Mutations in a helical minibinder against a core-binding domain protein from Bacillota

The most distinctive residue of this site was a phenylalanine near the start of a target helix, a broad aromatic surface among smaller side chains. The target was a core-binding (CB) domain-containing protein from Bacillota. Domains of this kind are best known from tyrosine recombinases, where they help to hold DNA. No laboratory measurements entered this work: structures and binding effects alike were computed.

Target sequence: MLNYDKDIEMYFELKGSPASSKESYVRRMKAFVHFMETHQKDVENVSFSDIQQYILYLKNERKISAGTINNYISAIKFFYTYVLATHKGTVVL

Starting binder sequence: SDAAAEAELERIVRAAQSRKALEELGFTEVIPVILEFLLAPPDERPAAARKFREVAKTMTPDQRDQVRRARELLQRRFGEDLSGLDVDQ

The two are predicted to dock like this:
């Protein structure tokens, strides 16, 4: 089960992000979490290899362009900064 | 470049490690602002420090103490340069 989907949506509701940015960010963050979970990788104990494998998956299997991969990297940063905090019950300042 | 891309991935891994270390020691409210700084590339760290200073204006004394303790922990454990997380200005 994808335990972080509700937290991802909650974060954007609390921050009041623009709707168009929210949709793309939400989709990309879910893609990361879904990849980790379906490949039995622990998002709370992520390794360099785990993220590298995800980026290679995006490039080689999903055929995502280099420019768009930067947007996926930004979504991963958002996940660890804000969404995982919400999931753990940490209040965002 | 490949080096720049690898540096981004390393920053993400370090941020995740730092988050876990801080959570295990009971830090809570200050974790996101610390991670925002850790995830900034070196050329963006001055701007991240300025953003942090705006957030610090609304911090309670307890939150500022949490930042000081977190900074000391992460510098000791991971060698992170966290001088930009200054709560005393």
């Amino acid at each position: 089960m994808l335990n972080y989907d509700k937290d991802i949506e909650m974060y954007f509701e609390l921050k009041g992000s623009p709707a168009s940015s929210k949709e793309s960010y939400v989709r990309r963050m879910k893609a990361f979490v879904h990849f980790m979970e379906t490949h039995q990788k622990d998002v709370e104990n992520v390794s360099f290899s785990d993220i590298q494998q995800y980026i290679l998956y995006l490039k080689n299997e999903r055929k995502i362009s280099a420019g768009t991969i930067n947007n996926y990297i930004s979504a991963i940063k958002f996940f660890y900064t804000y969404v995982l905090a919400t999931h753990k019950g940490t209040v965002v300042l | 470049s490949d080096a720049a891309a690898e540096a981004e991935l390393e920053r993400i891994v370090r941020a995740a490690q730092s988050r876990k270390a801080l959570e295990e020691l009971g830090f809570t409210e200050v974790i996101p602002v610390i991670l925002e700084f850790l995830l900034a590339p070196p050329d963006e760290r001055p701007a991240a420090a300025r953003k942090f200073r705006e957030v610090a204006k609304t911090m309670t004394p307890d939150q500022r103490d949490q930042v000081r303790r977190a900074r000391e922990l992460l510098q000791r454990r991971f060698g992170e340069d966290l001088s930009g997380l200054d709560v005393d200005q």

That phenylalanine is F48 of the target. In the starting model, four residues of the binder's first helix (E6, L9, E10 and V13) rested against it. Further along the same helix, E8 formed a salt bridge with target K77, and I12, A16 and R19 continued toward target Y80 and L84. The binder's second helix lay over target T81 and Y82, near the target's C-terminal loop. Each step below tested one or two mutations on the parent sequence, meaning the best design up to that point.

1. Step 1 introduced E23V in the binder's first helix, where E23 had lain against target K88. Our model suggested that E23V enhanced recognition of the target, and the mutation was carried forward. V23 itself made no steady contact. Elsewhere, however, binder R19 gained a salt bridge with target E44, and the backbone of binder E29 paired with that of target L93. The added charge pairing may account for part of the gain.

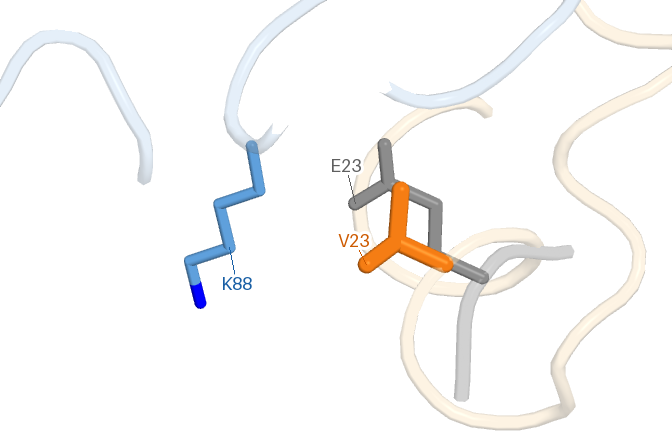
Close-up of E23V, with the old side chain in gray, the new one in orange and target residue K88 in blue. Dashes in these pictures mark polar contacts in a single prediction; a bond that most other predictions lack is treated as absent in the text.

2. Step 2 combined V13G in helix 1 with V33T in helix 2. V13 had touched target S47 and F48, and V33 had touched target L93. The modeled complex suggested that the pair loosened binding to the target severely, and the parent sequence was kept. G13 retained only faint contact around F48, and T33 had no steady contact. The loss of nonpolar surface was a likely cause, though the two mutations could not be separated.

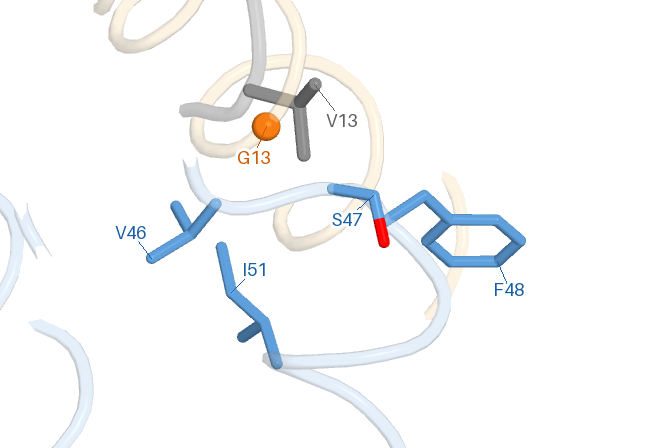
Close-up of V13G, with target residues V46, S47, F48 and I51 drawn.

3. Step 3 introduced L35A in helix 2, where L35 had sat against target Y80 and T81. The model suggested that L35A left affinity for the target far lower than before, so the mutation was dropped. A35 made only marginal contact with Y80, and binder P32 lost its contact with target Y82. The shorter side chain probably gave up nonpolar surface that the site needed.

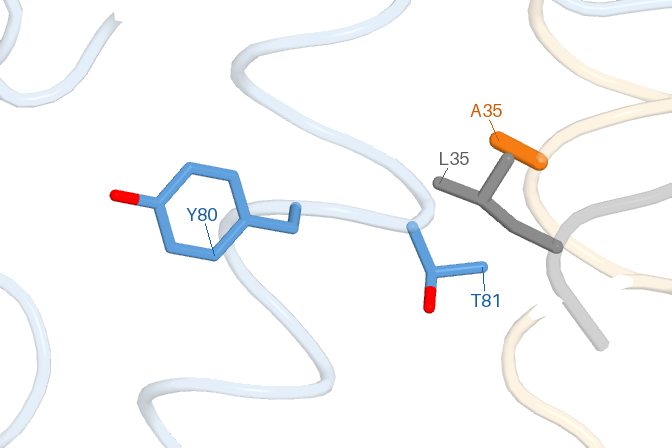
Close-up of L35A, with target residues Y80 and T81 drawn.

4. Step 4 introduced R19M. In the parent sequence R19 formed a salt bridge with target E44, and its side chain hydrogen-bonded to the backbone of target L84 while also lying against that residue. The predicted grip of the R19M variant on the target loosened greatly, and R19 was retained. M19 still touched L84, but methionine carries no charge with which to answer E44, which probably contributed to the loss.

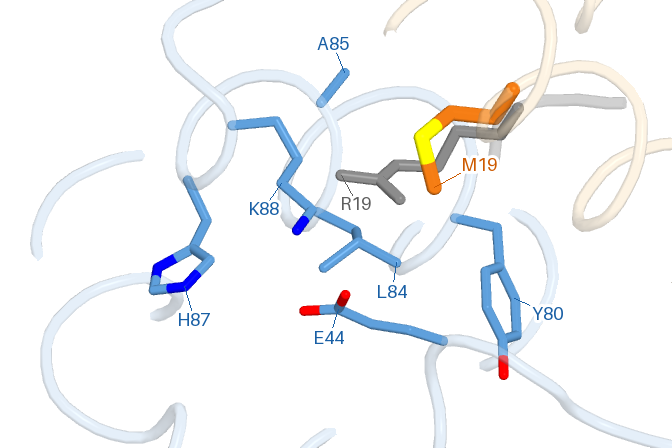
Close-up of R19M, with target residues E44, Y80, L84, A85, H87 and K88 drawn.

5. Step 5 combined A16K in helix 1 with L35E in helix 2. A16 had rested against target Y80, and L35 against Y80 and T81. Carrying both mutations, the modeled complex appeared far less stable than the parent, which stayed in place. The predicted pose was too uncertain for its contacts to be read. Two charged side chains had replaced nonpolar ones beside Y80, a plausible but unproven cause.

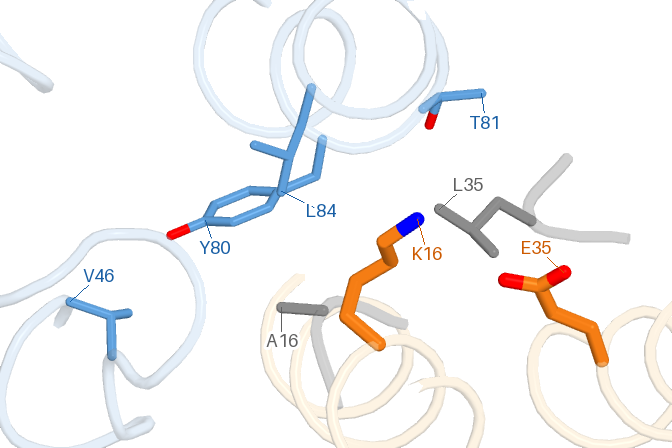
Close-up of A16K and L35E, with target residues V46, Y80, T81 and L84 drawn.

6. Step 6 introduced R19G, removing the side chain that had paired with target E44 and contacted L84. Our model suggested that R19G hindered recognition of the target, although the drop was smaller than that predicted for R19M. The parent sequence was unchanged. G19 made no steady contact, and loss of the charge pairing with E44 again offered a likely reason. The contacts did not explain why glycine fared less badly than methionine.

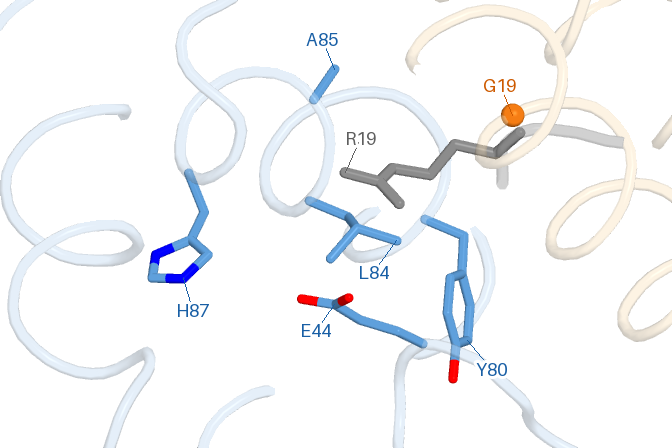
Close-up of R19G, with target residues E44, Y80, L84, A85 and H87 drawn.

7. Step 7 combined E8I with L9M in helix 1. E8 had formed a salt bridge with target K77 and touched I73, while L9 had lain against target F48 and I51. The modeled complex suggested that the pair loosened binding to the target, and neither mutation was kept. I8 touched only I73, whereas M9 held F48 and I51 and added Q52. The lost charge pairing with K77 was the more visible deficit, but the step did not isolate it.

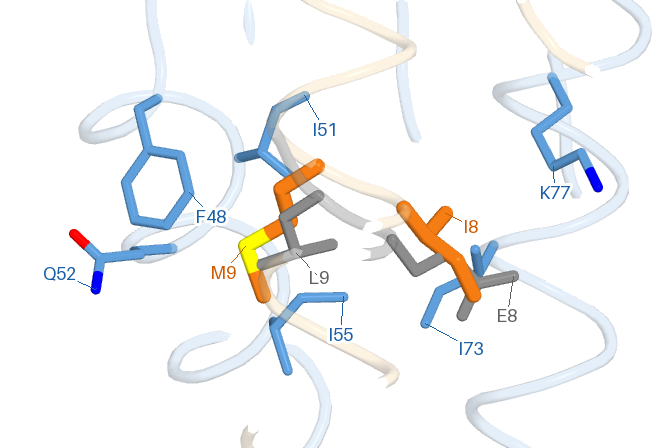
Close-up of E8I and L9M, with target residues F48, I51, Q52, I55, I73 and K77 drawn.

8. Step 8 combined R19L with Q63Y in helix 4. R19 had engaged target E44 and L84, and Q63 had touched target L93. The model suggested that the pair left affinity for the target far lower than before, and the parent sequence stood. L19 lay against L84 and A85 but could not pair with E44, and Y63 had no steady contact. Loss of the arginine's charge may have contributed, although Q63Y could have done so too.

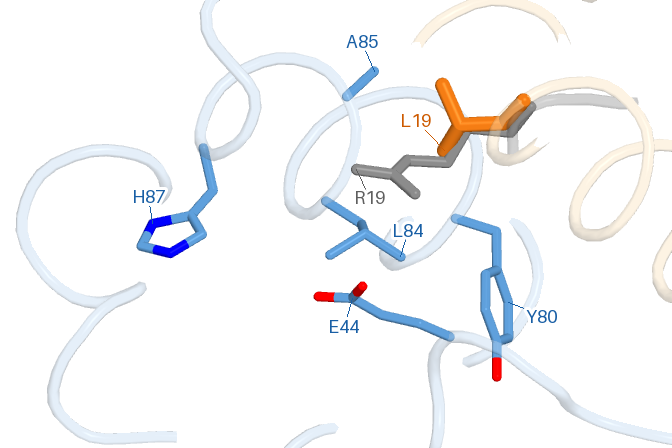
Close-up of R19L, with target residues E44, Y80, L84, A85 and H87 drawn.

9. Step 9 introduced E6L near the start of helix 1, where E6 had rested against target F48. The predicted grip of the E6L variant on the target loosened greatly, and E6 was restored. L6 still touched F48, so the contacts at this position did not explain the result. At a distance, binder P32 lost its contacts with target Y82 and V92, but why the mutation should have had that effect remained unclear.

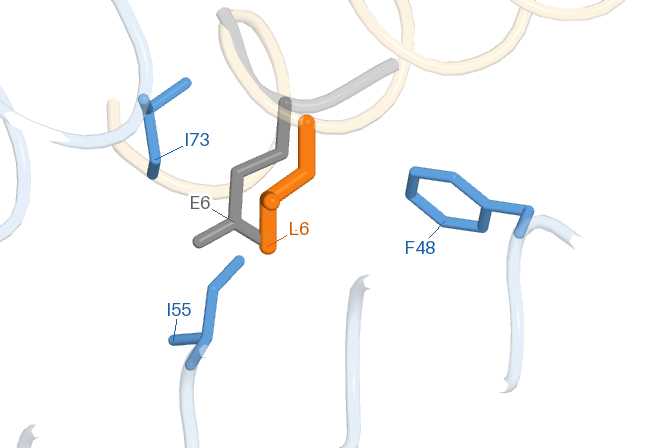
Close-up of E6L, the old binder laid onto the new pose, with target residues F48, I55 and I73 drawn.

10. Step 10 combined R19Y with E29I in helix 2. R19 had engaged target E44 and L84, while the backbone of E29 had bonded to that of target L93. Carrying both mutations, the modeled complex appeared far less stable than the parent, and neither was adopted. No reliable pose was obtained, so the new contacts could not be described. Tyrosine, being uncharged, could not have replaced the salt bridge with E44.

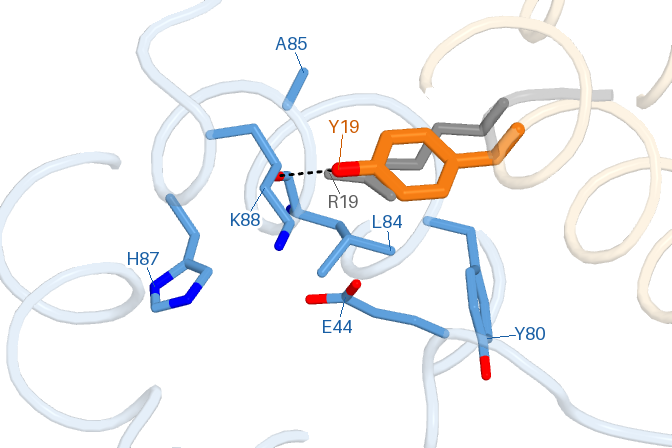
Close-up of R19Y, with target residues E44, Y80, L84, A85, H87 and K88 drawn.

11. Step 11 combined R19W with E29F, at the same two positions and with the same parent contacts to target E44, L84 and L93. Our model suggested that the pair strongly hindered recognition of the target, and the parent sequence was retained. W19 lay against E44, L84 and K88, but F29 had no steady contact. Broad aromatic contact apparently did not make up for the missing charge, though the share due to E29F was unknown.

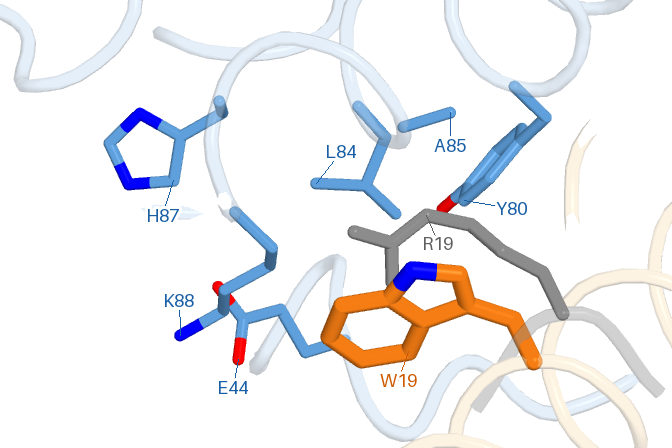
Close-up of R19W, with target residues E44, Y80, L84, A85, H87 and K88 drawn.

12. Step 12 introduced R19Q alone, again in place of the arginine that had engaged target E44 and L84. The modeled complex suggested that R19Q loosened binding to the target severely, and it was not kept. Q19 touched L84 but had lost the interaction with E44. Glutamine is polar yet uncharged, so polarity without a positive charge was probably insufficient here.

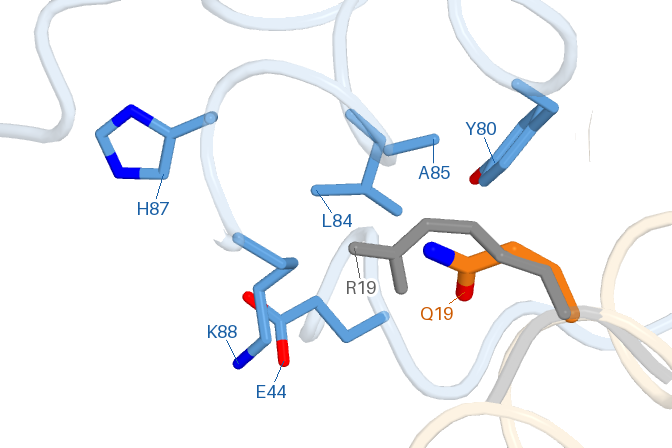
Close-up of R19Q, with target residues E44, Y80, L84, A85, H87 and K88 drawn.

13. Step 13 combined L9F in helix 1 with E29K in helix 2. L9 had lain against target F48 and I51, and the backbone of E29 had bonded to that of target L93. The model suggested that the pair left affinity for the target far lower than before, and both were discarded. The pose was again too uncertain to interpret, so neither mutation could be assigned the loss.

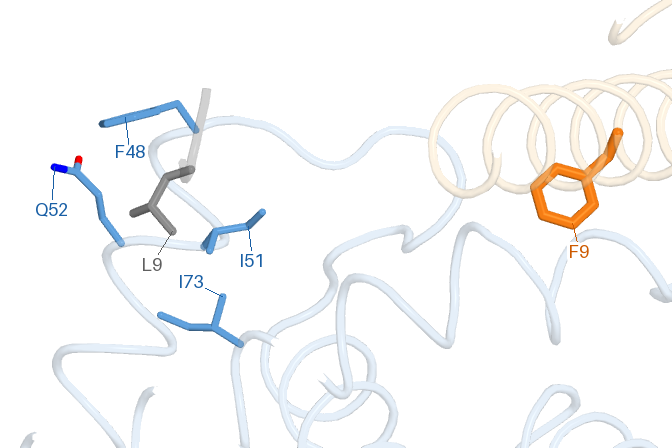
Close-up of L9F, laid onto the earlier design's pose, with target residues F48, I51, Q52 and I73 drawn.

14. Step 14 introduced E8R, reversing the charge of the residue that had formed a salt bridge with target K77 and touched I73. The predicted grip of the E8R variant on the target loosened greatly, and E8 remained. R8 kept I73 and gained a hydrogen bond to target N70, but a positive side chain cannot form a salt bridge with a lysine. That lost attraction was the likely reason.

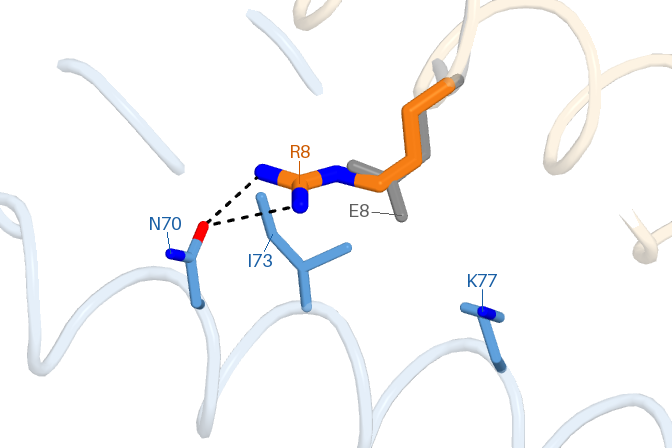
Close-up of E8R, with target residues N70, I73 and K77 drawn.

15. Step 15 combined E10R in helix 1 with I31V in helix 2. E10 had rested against target F48, and I31 against target A85. Carrying both mutations, the modeled complex appeared more stable than the parent, and both were carried forward. R10 still touched F48 and V31 still touched A85. The contacts therefore did not explain the gain, nor did the step show which mutation was responsible.

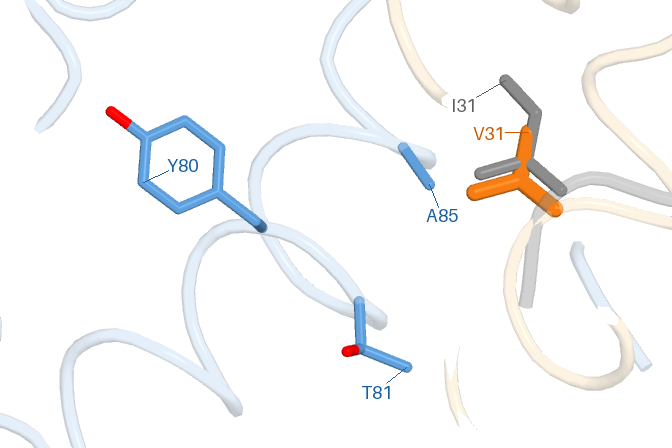
Close-up of I31V, with target residues Y80, T81 and A85 drawn.

16. Step 16 introduced A15L in helix 1, where A15 had made no steady contact with the target. Our model suggested that A15L strongly hindered recognition of the target, and the mutation was rejected. L15 reached K77, but binder V13 lost target S47, P32 lost Y82 and L35 lost Y80. The larger side chain may have disturbed the fit of its neighbors.

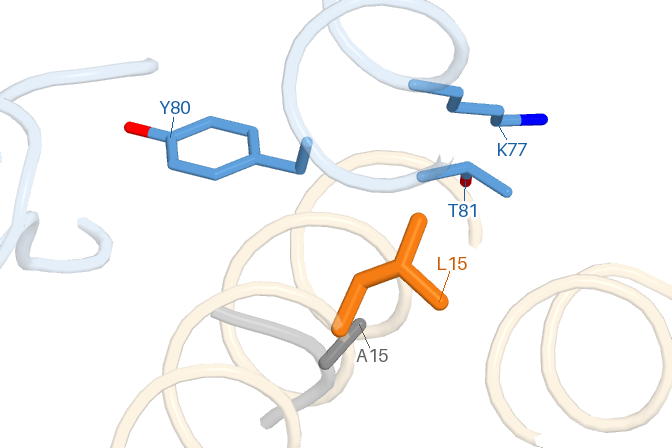
Close-up of A15L, with target residues K77, Y80 and T81 drawn.

17. Step 17 paired A15L with P46R in helix 3. Neither A15 nor P46 had made steady contact with the target. The modeled complex suggested that the pair loosened binding to the target severely, and the parent sequence was kept. L15 again touched K77, and R46 touched nothing steadily. Binder V13 and P32 once more lost S47 and Y82, consistent with crowding by L15, although a contribution from P46R could not be excluded.

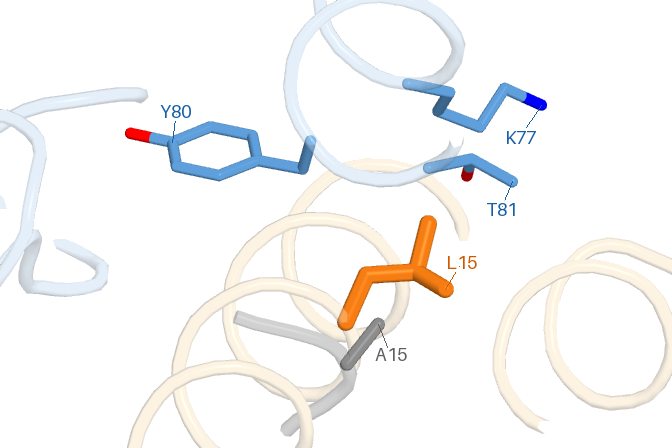
Close-up of A15L in the variant that also carried P46R, with target residues K77, Y80 and T81 drawn.

18. Step 18 introduced V31L in helix 2, where V31 had rested against target A85. The model suggested that V31L left affinity for the target lower than before, and valine was retained. L31 still touched A85, but binder L35 lost its contact with target Y80, and E8 no longer lay against K77. The greater bulk of leucine may have shifted these neighbors slightly.

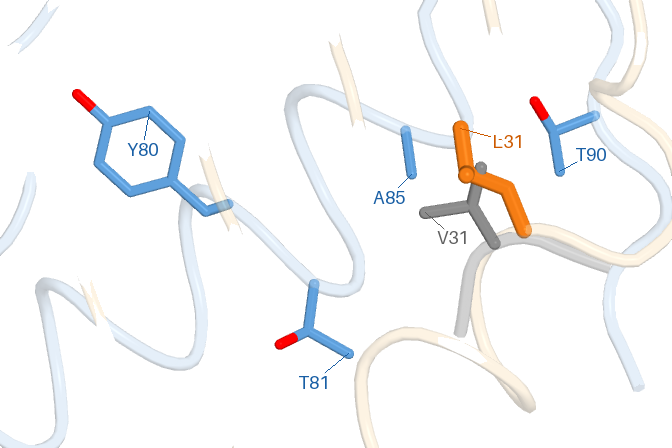
Close-up of V31L, with target residues Y80, T81, A85 and T90 drawn.

The best design overall was the sequence from step 15, which carried E23V, E10R and I31V and was predicted to bind better than the starting binder.

Final binder sequence: SDAAAEAELRRIVRAAQSRKALVELGFTEVVPVILEFLLAPPDERPAAARKFREVAKTMTPDQRDQVRRARELLQRRFGEDLSGLDVDQ

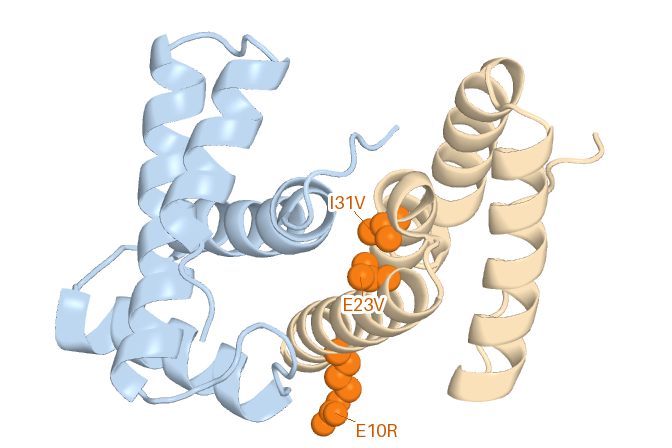
The whole final complex, with the target in pale blue, the binder in pale orange and the side chains that differ from the start as orange spheres.

Taken together, the predictions favored a binder that matched the target's charges at two points and kept nonpolar side chains of suitable size between them. At position 19 they favored arginine, facing target E44 and L84. Methionine, glycine and glutamine each ranked lower alone, as did leucine, tyrosine and tryptophan in combination with other mutations. At position 8 they favored glutamate, facing target K77: arginine was much worse, and isoleucine was worse alongside L9M.

Leucine was favored at position 35, against target Y80 and T81, where alanine was too small. Around target F48, the predictions favored keeping L9 and V13, though their replacements were tested only in pairs, and keeping E6, for reasons the contacts left open. Position 10 accepted arginine together with I31V. At position 31, valine was preferred to leucine, while its advantage over isoleucine was not isolated. Position 15 was best left as alanine, since leucine there was predicted to be costly even though it gained a contact. Valine at position 23 helped without steady contact of its own. A new contact was therefore a poor guide by itself; the predictions advised against buying one at the expense of the charge pairs or the fit of neighboring side chains.